# Antibody variants against a spectrin calponin-homology domain

The target is the calponin-homology (CH) domain of human spectrin beta chain, non-erythrocytic 2.

Target sequence: AVQKKTFTKWVNSHLARVTCRVGDLYSDLRDGRNLLRLLEVLSGEILPKPTKGRMRIHCLENVDKALQFLKEQKVHLENMGSHDIVDGNHRLTLGLVWTIILRFQ

Starting antibody Fv: VH: QVQLVQSGAEVKKPGASVKVSCKAFGYTFTDHLMHWVRQAPGQGLEWVGWIRPDIGRTRYAQKFQGRVTMTRDTSISTAYMELSRLRSDDTAVYYCARLLDRETWNLDSWGQGTMVTVSS VL: DIQMTQSPSSVSASVGDRVTIACQASQYISKFVNWYQQRPGKAPQLLIYKASNLQSGVPSRFSGSGSGTDFTLTINSLQPEDFATYYCQQGLSSRLTFGGGTKLEIK

All structures and outcomes here are a model's predictions, not laboratory measurements.

## 1. L:serine 94 to threonine

L:Ser94, in CDR-L3, has no consistent contact with the target. (H: and L: mark the antibody's heavy and light chains, each numbered sequentially; unprefixed residues are the target's.) What does threonine do here?

Result: The variant is more likely to bind, by the model, and becomes the baseline. L:Thr94 rests against the loop residues Leu47 and Pro48, probably helped by its extra methyl group. Elsewhere, H:Glu103 gains contacts with Thr51 and Lys65, while H:Arg102 loses its links to Glu40 and Leu47.

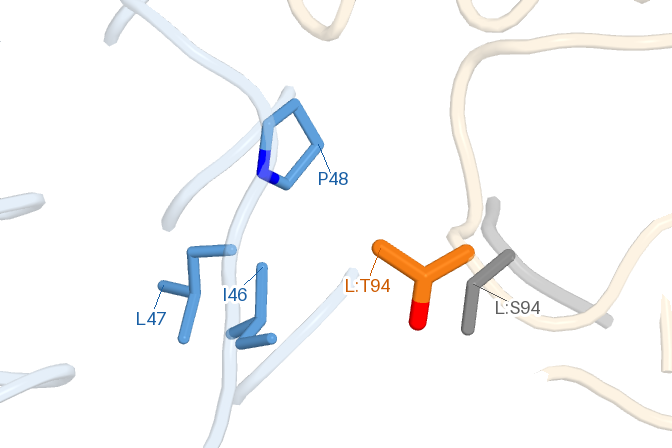
L:serine 94 to threonine, with the old side chain gray, the new one orange, and target Ile46, Leu47 and Pro48 blue. These views use one predicted model apiece and draw its polar contacts as dashes; only those that persist from model to model count as bonds in the text.

## 2. H:arginine 52 to phenylalanine and L:arginine 95 to threonine

H:Arg52, in CDR-H2, lies against Ile46, and L:Arg95, in CDR-L3, against Glu72. How does replacing both turn out?

Result: The model finds binding far more likely, and both swaps enter the baseline. H:Phe52 still meets Ile46, while L:Thr95 only grazes Glu72. H:Glu103 gains a hydrogen bond to the Lys52 backbone, and L:Ser30 loses its bond to Glu61. An aromatic ring plausibly suits nonpolar Ile46 better than a charged group, but this comparison cannot separate the swaps.

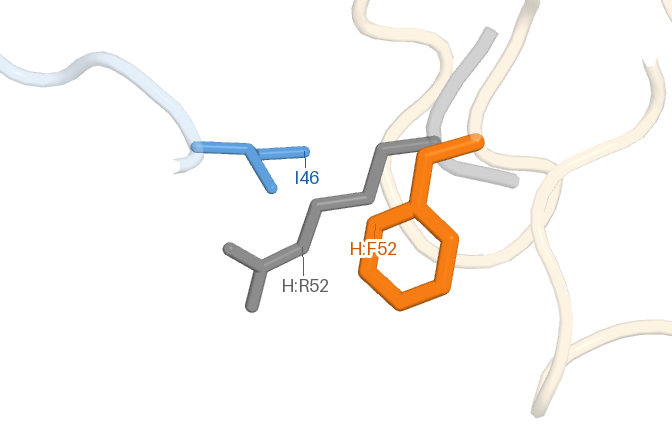
H:arginine 52 to phenylalanine, beside target Ile46.

## 3. L:phenylalanine 32 to lysine

L:Phe32, in CDR-L1, sits against the helical residues Glu61 and Lys65. What happens with lysine in its place?

Result: This variant is far less likely to bind, by the model, so the baseline stands. The antibody cannot be placed reliably, leaving its contacts unknown. Lysine may give up the ring's flat packing surface while bringing a positive charge near Lys65.

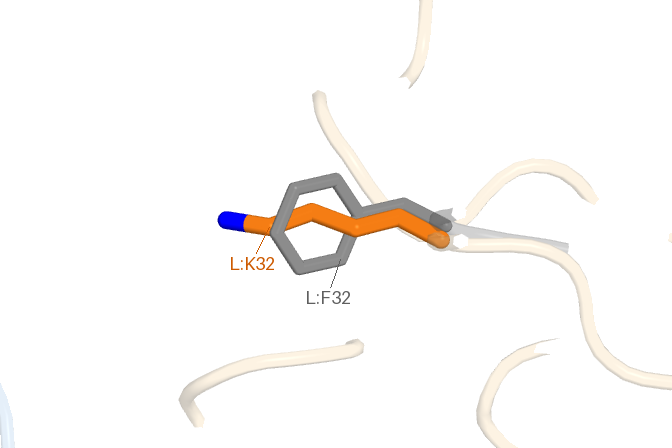
L:phenylalanine 32 to lysine, with the old binder overlaid on the new pose and no target residue near enough to draw.

## 4. L:leucine 92 to phenylalanine

L:Leu92, in CDR-L3, nestles against Asp64, Lys65 and Gln68 on the helix. How does a larger hydrophobic residue fare?

Result: Binding is predicted to be less likely, and leucine stays. L:Phe92 reaches Asp64 and Gln68 but not Lys65. Contacts gained elsewhere, including H:Leu33 with Ile46, evidently do not compensate. The rigid ring probably fits this surface less well than branched leucine.

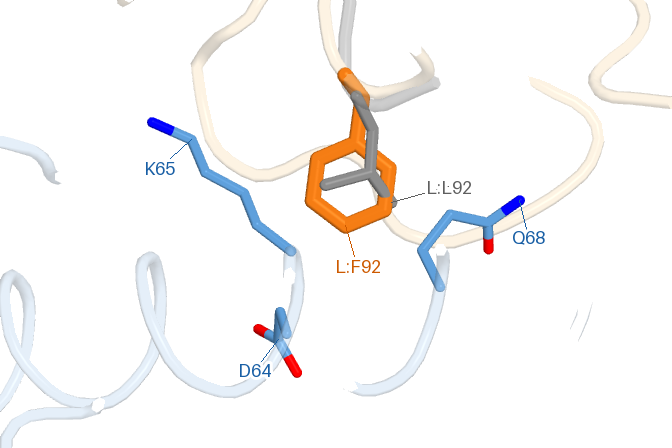
L:leucine 92 to phenylalanine, with target Asp64, Lys65 and Gln68.

## 5. L:threonine 94 to serine

In the current baseline, L:Thr94 touches Pro48. What follows from returning to serine?

Result: By the model, the variant is far less likely to bind, and threonine is retained. L:Ser94 loses Pro48 and merely brushes Ile46, suggesting again that the methyl group supplies useful packing. H:Arg102 regains its salt bridge with Glu40 without rescuing the variant.

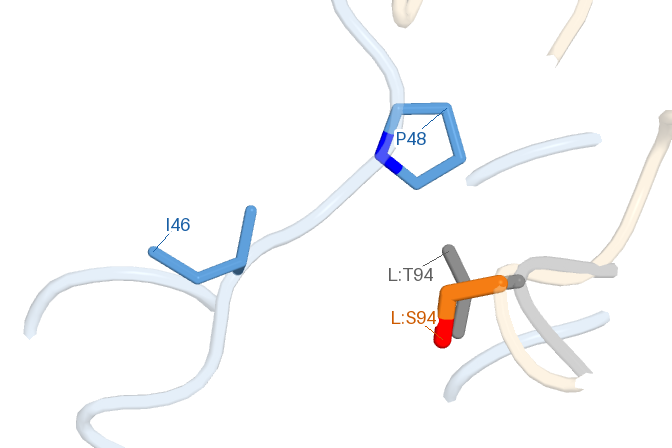
L:threonine 94 to serine, near target Ile46 and Pro48.

## 6. H:arginine 57 to leucine

H:Arg57, in CDR-H2, hydrogen-bonds to the backbone of Gly44 in the target loop. What is the effect of leucine?

Result: The predicted chance of binding falls sharply, so the baseline keeps arginine. The modelled complex is too uncertain to read contacts from. Leucine's side chain cannot donate a hydrogen bond, so the swap may remove an anchor on the loop.

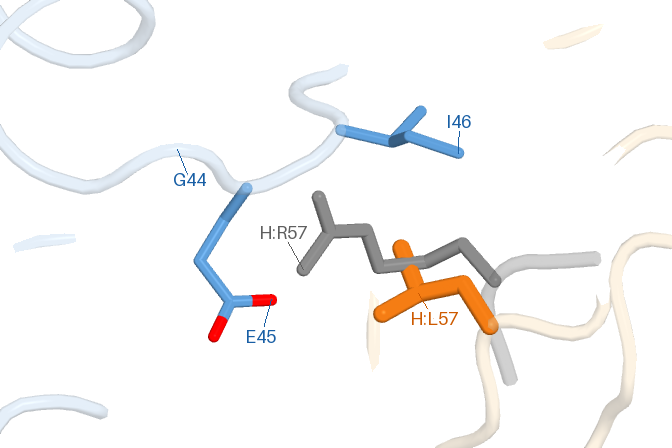
H:arginine 57 to leucine, with target Gly44, Glu45 and Ile46.

## 7. H:tryptophan 105 to phenylalanine

H:Trp105, in CDR-H3, leans on Pro48. What does a smaller aromatic side chain change?

Result: The model considers this variant about as likely to bind as the baseline, which is kept. H:Phe105 also meets Pro48, so the smaller ring appears sufficient to pack against the proline.

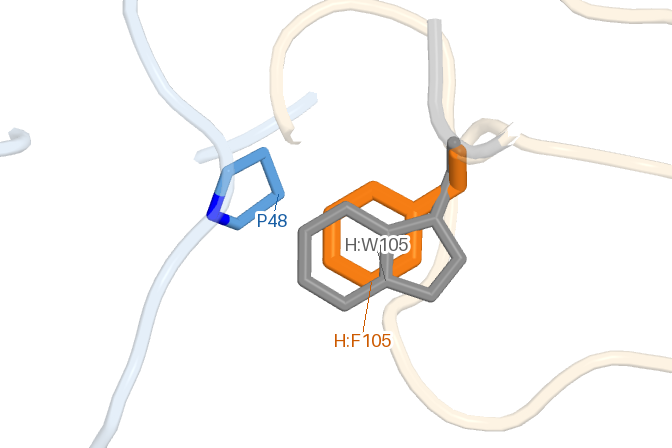
H:tryptophan 105 to phenylalanine, beside target Pro48.

## 8. H:phenylalanine 52 to arginine

H:Phe52 contacts Ile46. What happens if arginine returns here while L:Thr95 stays?

Result: Binding becomes far less likely in the model, and phenylalanine remains. H:Arg52 still touches Ile46, and salt bridges even form from H:Arg57 to Glu45 and from H:Arg102 to Glu40, although H:Glu103 loses its bond to Lys52. The contacts alone do not explain so large a drop. Plausibly, arginine pays a price for shedding water beside a nonpolar side chain.

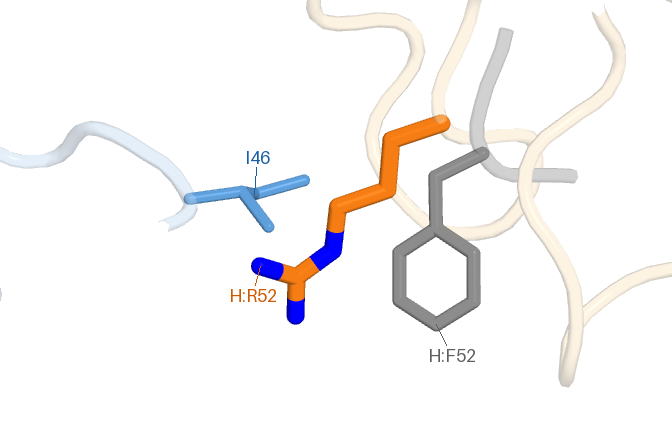
H:phenylalanine 52 to arginine, next to target Ile46.

## 9. L:threonine 94 to valine

L:Thr94 rests on Pro48. Valine has a similar shape, with a methyl replacing the hydroxyl. How does it compare?

Result: The variant is slightly more likely to bind, by the model, and becomes the baseline. L:Val94 touches Leu47 as well as Pro48. The progression from serine through threonine to valine suggests that this patch prefers a branched, nonpolar partner and has no need of the hydroxyl.

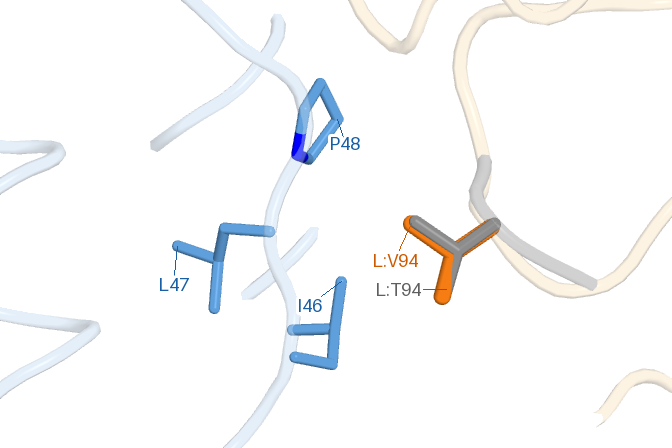
L:threonine 94 to valine, with target Ile46, Leu47 and Pro48.

## 10. H:phenylalanine 52 to arginine and L:threonine 95 to arginine

H:Phe52 lies against Ile46, and L:Thr95 just reaches Glu72. With L:Val94 present, what does restoring both arginines do?

Result: The model makes this variant far less likely to bind, and neither swap is kept. H:Arg52 contacts Ile46, L:Arg95 settles against Glu72, and L:Ser30 regains its bond to Glu61. These contacts do not account for the decline, but variant 8 suggests that losing H:Phe52 could be enough.

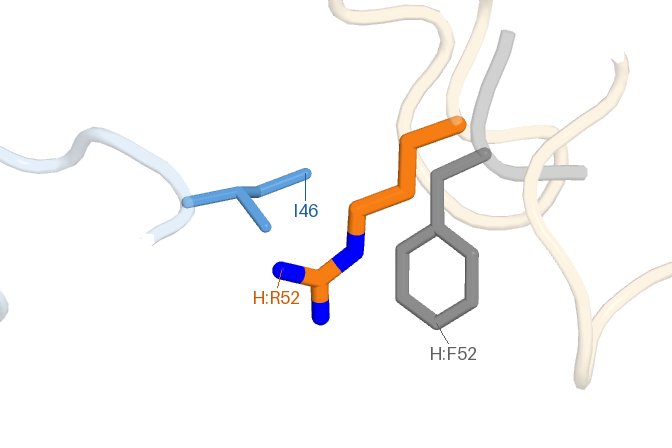
H:phenylalanine 52 to arginine, one of the paired swaps, beside target Ile46.

## 11. H:arginine 59 to phenylalanine

H:Arg59, in CDR-H2, forms a salt bridge with Glu45. How does an aromatic ring fare at this position?

Result: The variant is predicted to be less likely to bind, leaving the baseline unchanged. H:Phe59 makes only glancing contact with Glu45 and cannot pair with its charge. The lost salt bridge is the likely cause: although Glu45 adjoins Ile46, it seems to call for different chemistry.

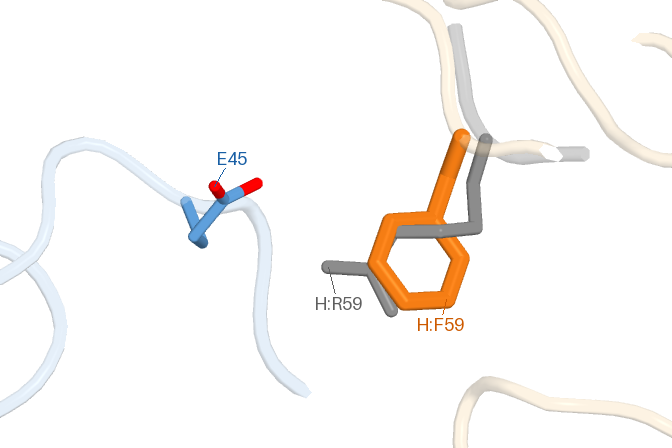
H:arginine 59 to phenylalanine, near target Glu45.

## 12. L:glutamine 27 to serine

L:Gln27, in CDR-L1, hydrogen-bonds to Gln68 and Lys71 on the helix. What comes of shortening it to serine?

Result: The modelled likelihood of binding is about the same, and glutamine stays. L:Ser27 has no lasting contact with the target. Glutamine's hydrogen bonds may bring little net benefit because water can satisfy the same groups.

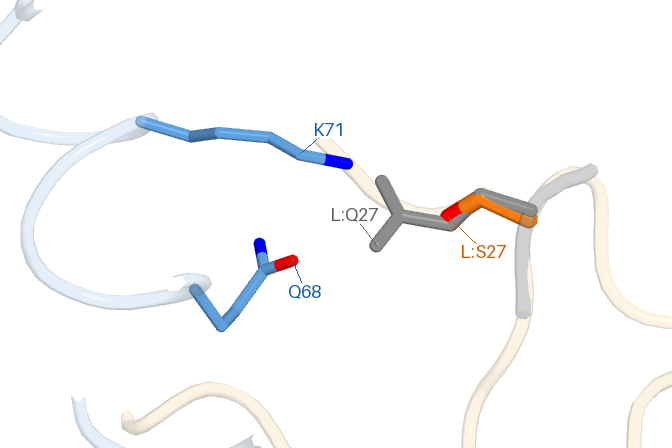
L:glutamine 27 to serine, with target Gln68 and Lys71.

## 13. L:threonine 95 to arginine

L:Thr95 skims Glu72. What happens when arginine returns here while H:Phe52 stays?

Result: By the model, binding is about equally likely, so the baseline holds. L:Arg95 lies against Glu72, L:Ser30 bonds to Glu61, and L:Tyr28 loses contact with Asp64. Together with variant 8, this points to heavy-chain position 52 as the main source of the changes in variants 2 and 10.

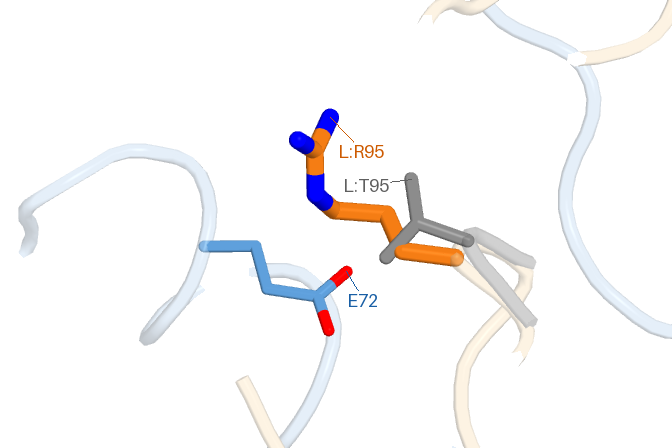
L:threonine 95 to arginine, beside target Glu72.

## 14. H:arginine 57 to tyrosine

H:Arg57 donates a hydrogen bond to the Gly44 backbone. How does tyrosine, with its ring and hydroxyl, compare?

Result: The model judges binding less likely, and arginine is retained. H:Tyr57 only brushes Gly44 and Ile46, and L:Gln27 loses its bond to Lys71. Neither tyrosine nor leucine matches arginine, whose long, flexible side chain probably places a donor where the backbone can accept it.

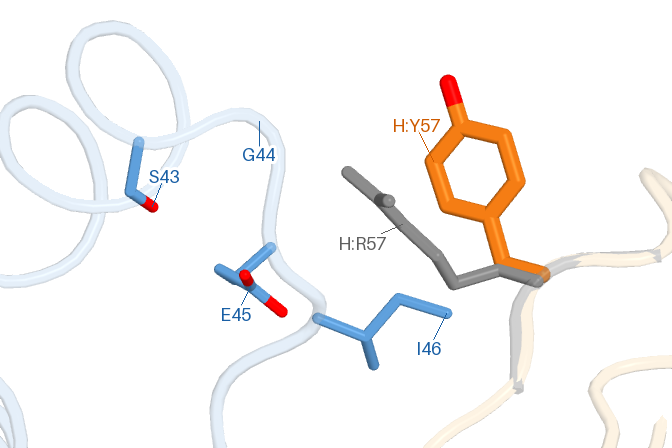
H:arginine 57 to tyrosine, with target Ser43, Gly44, Glu45 and Ile46.

## The best design and what the target wants

Variant 9 is the best overall. It carries H:Phe52, L:Val94 and L:Thr95, has a confidently predicted interface, and is far more likely to bind than the starting antibody, by the model.

Final sequence: VH: QVQLVQSGAEVKKPGASVKVSCKAFGYTFTDHLMHWVRQAPGQGLEWVGWIFPDIGRTRYAQKFQGRVTMTRDTSISTAYMELSRLRSDDTAVYYCARLLDRETWNLDSWGQGTMVTVSS VL: DIQMTQSPSSVSASVGDRVTIACQASQYISKFVNWYQQRPGKAPQLLIYKASNLQSGVPSRFSGSGSGTDFTLTINSLQPEDFATYYCQQGLSVTLTFGGGTKLEIK

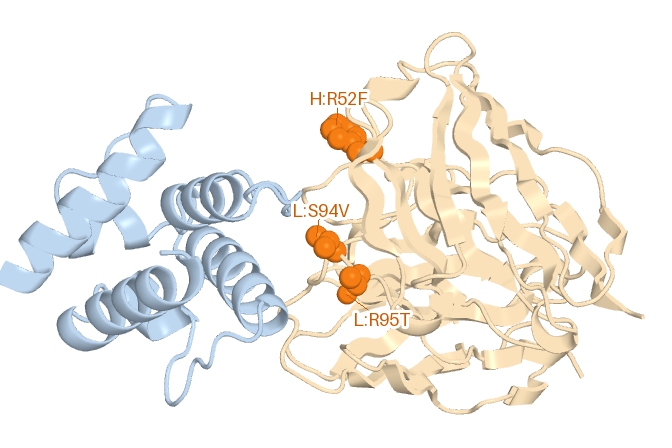
The whole final complex, with the target pale blue, the binder pale orange, and side chains that differ from the start as orange spheres.

Along the target loop, the predictions favor nonpolar packing: phenylalanine at H:52 against Ile46, and a small branched residue at L:94 against Leu47 and Pro48, with valine slightly ahead of threonine. Either tryptophan or phenylalanine serves at H:105 beside Pro48. Arginine is favored where it has a polar partner, at H:57 for the Gly44 backbone and at H:59 for Glu45.

On the helix, they favor phenylalanine at L:32 and leucine at L:92, both touching Lys65, while L:27 and L:95 tolerate the alternatives tried. They argue against positive charge at H:52 or L:32, serine at L:94, a bulky ring at L:92, and trading the arginines at H:57 or H:59 for hydrophobic or aromatic residues.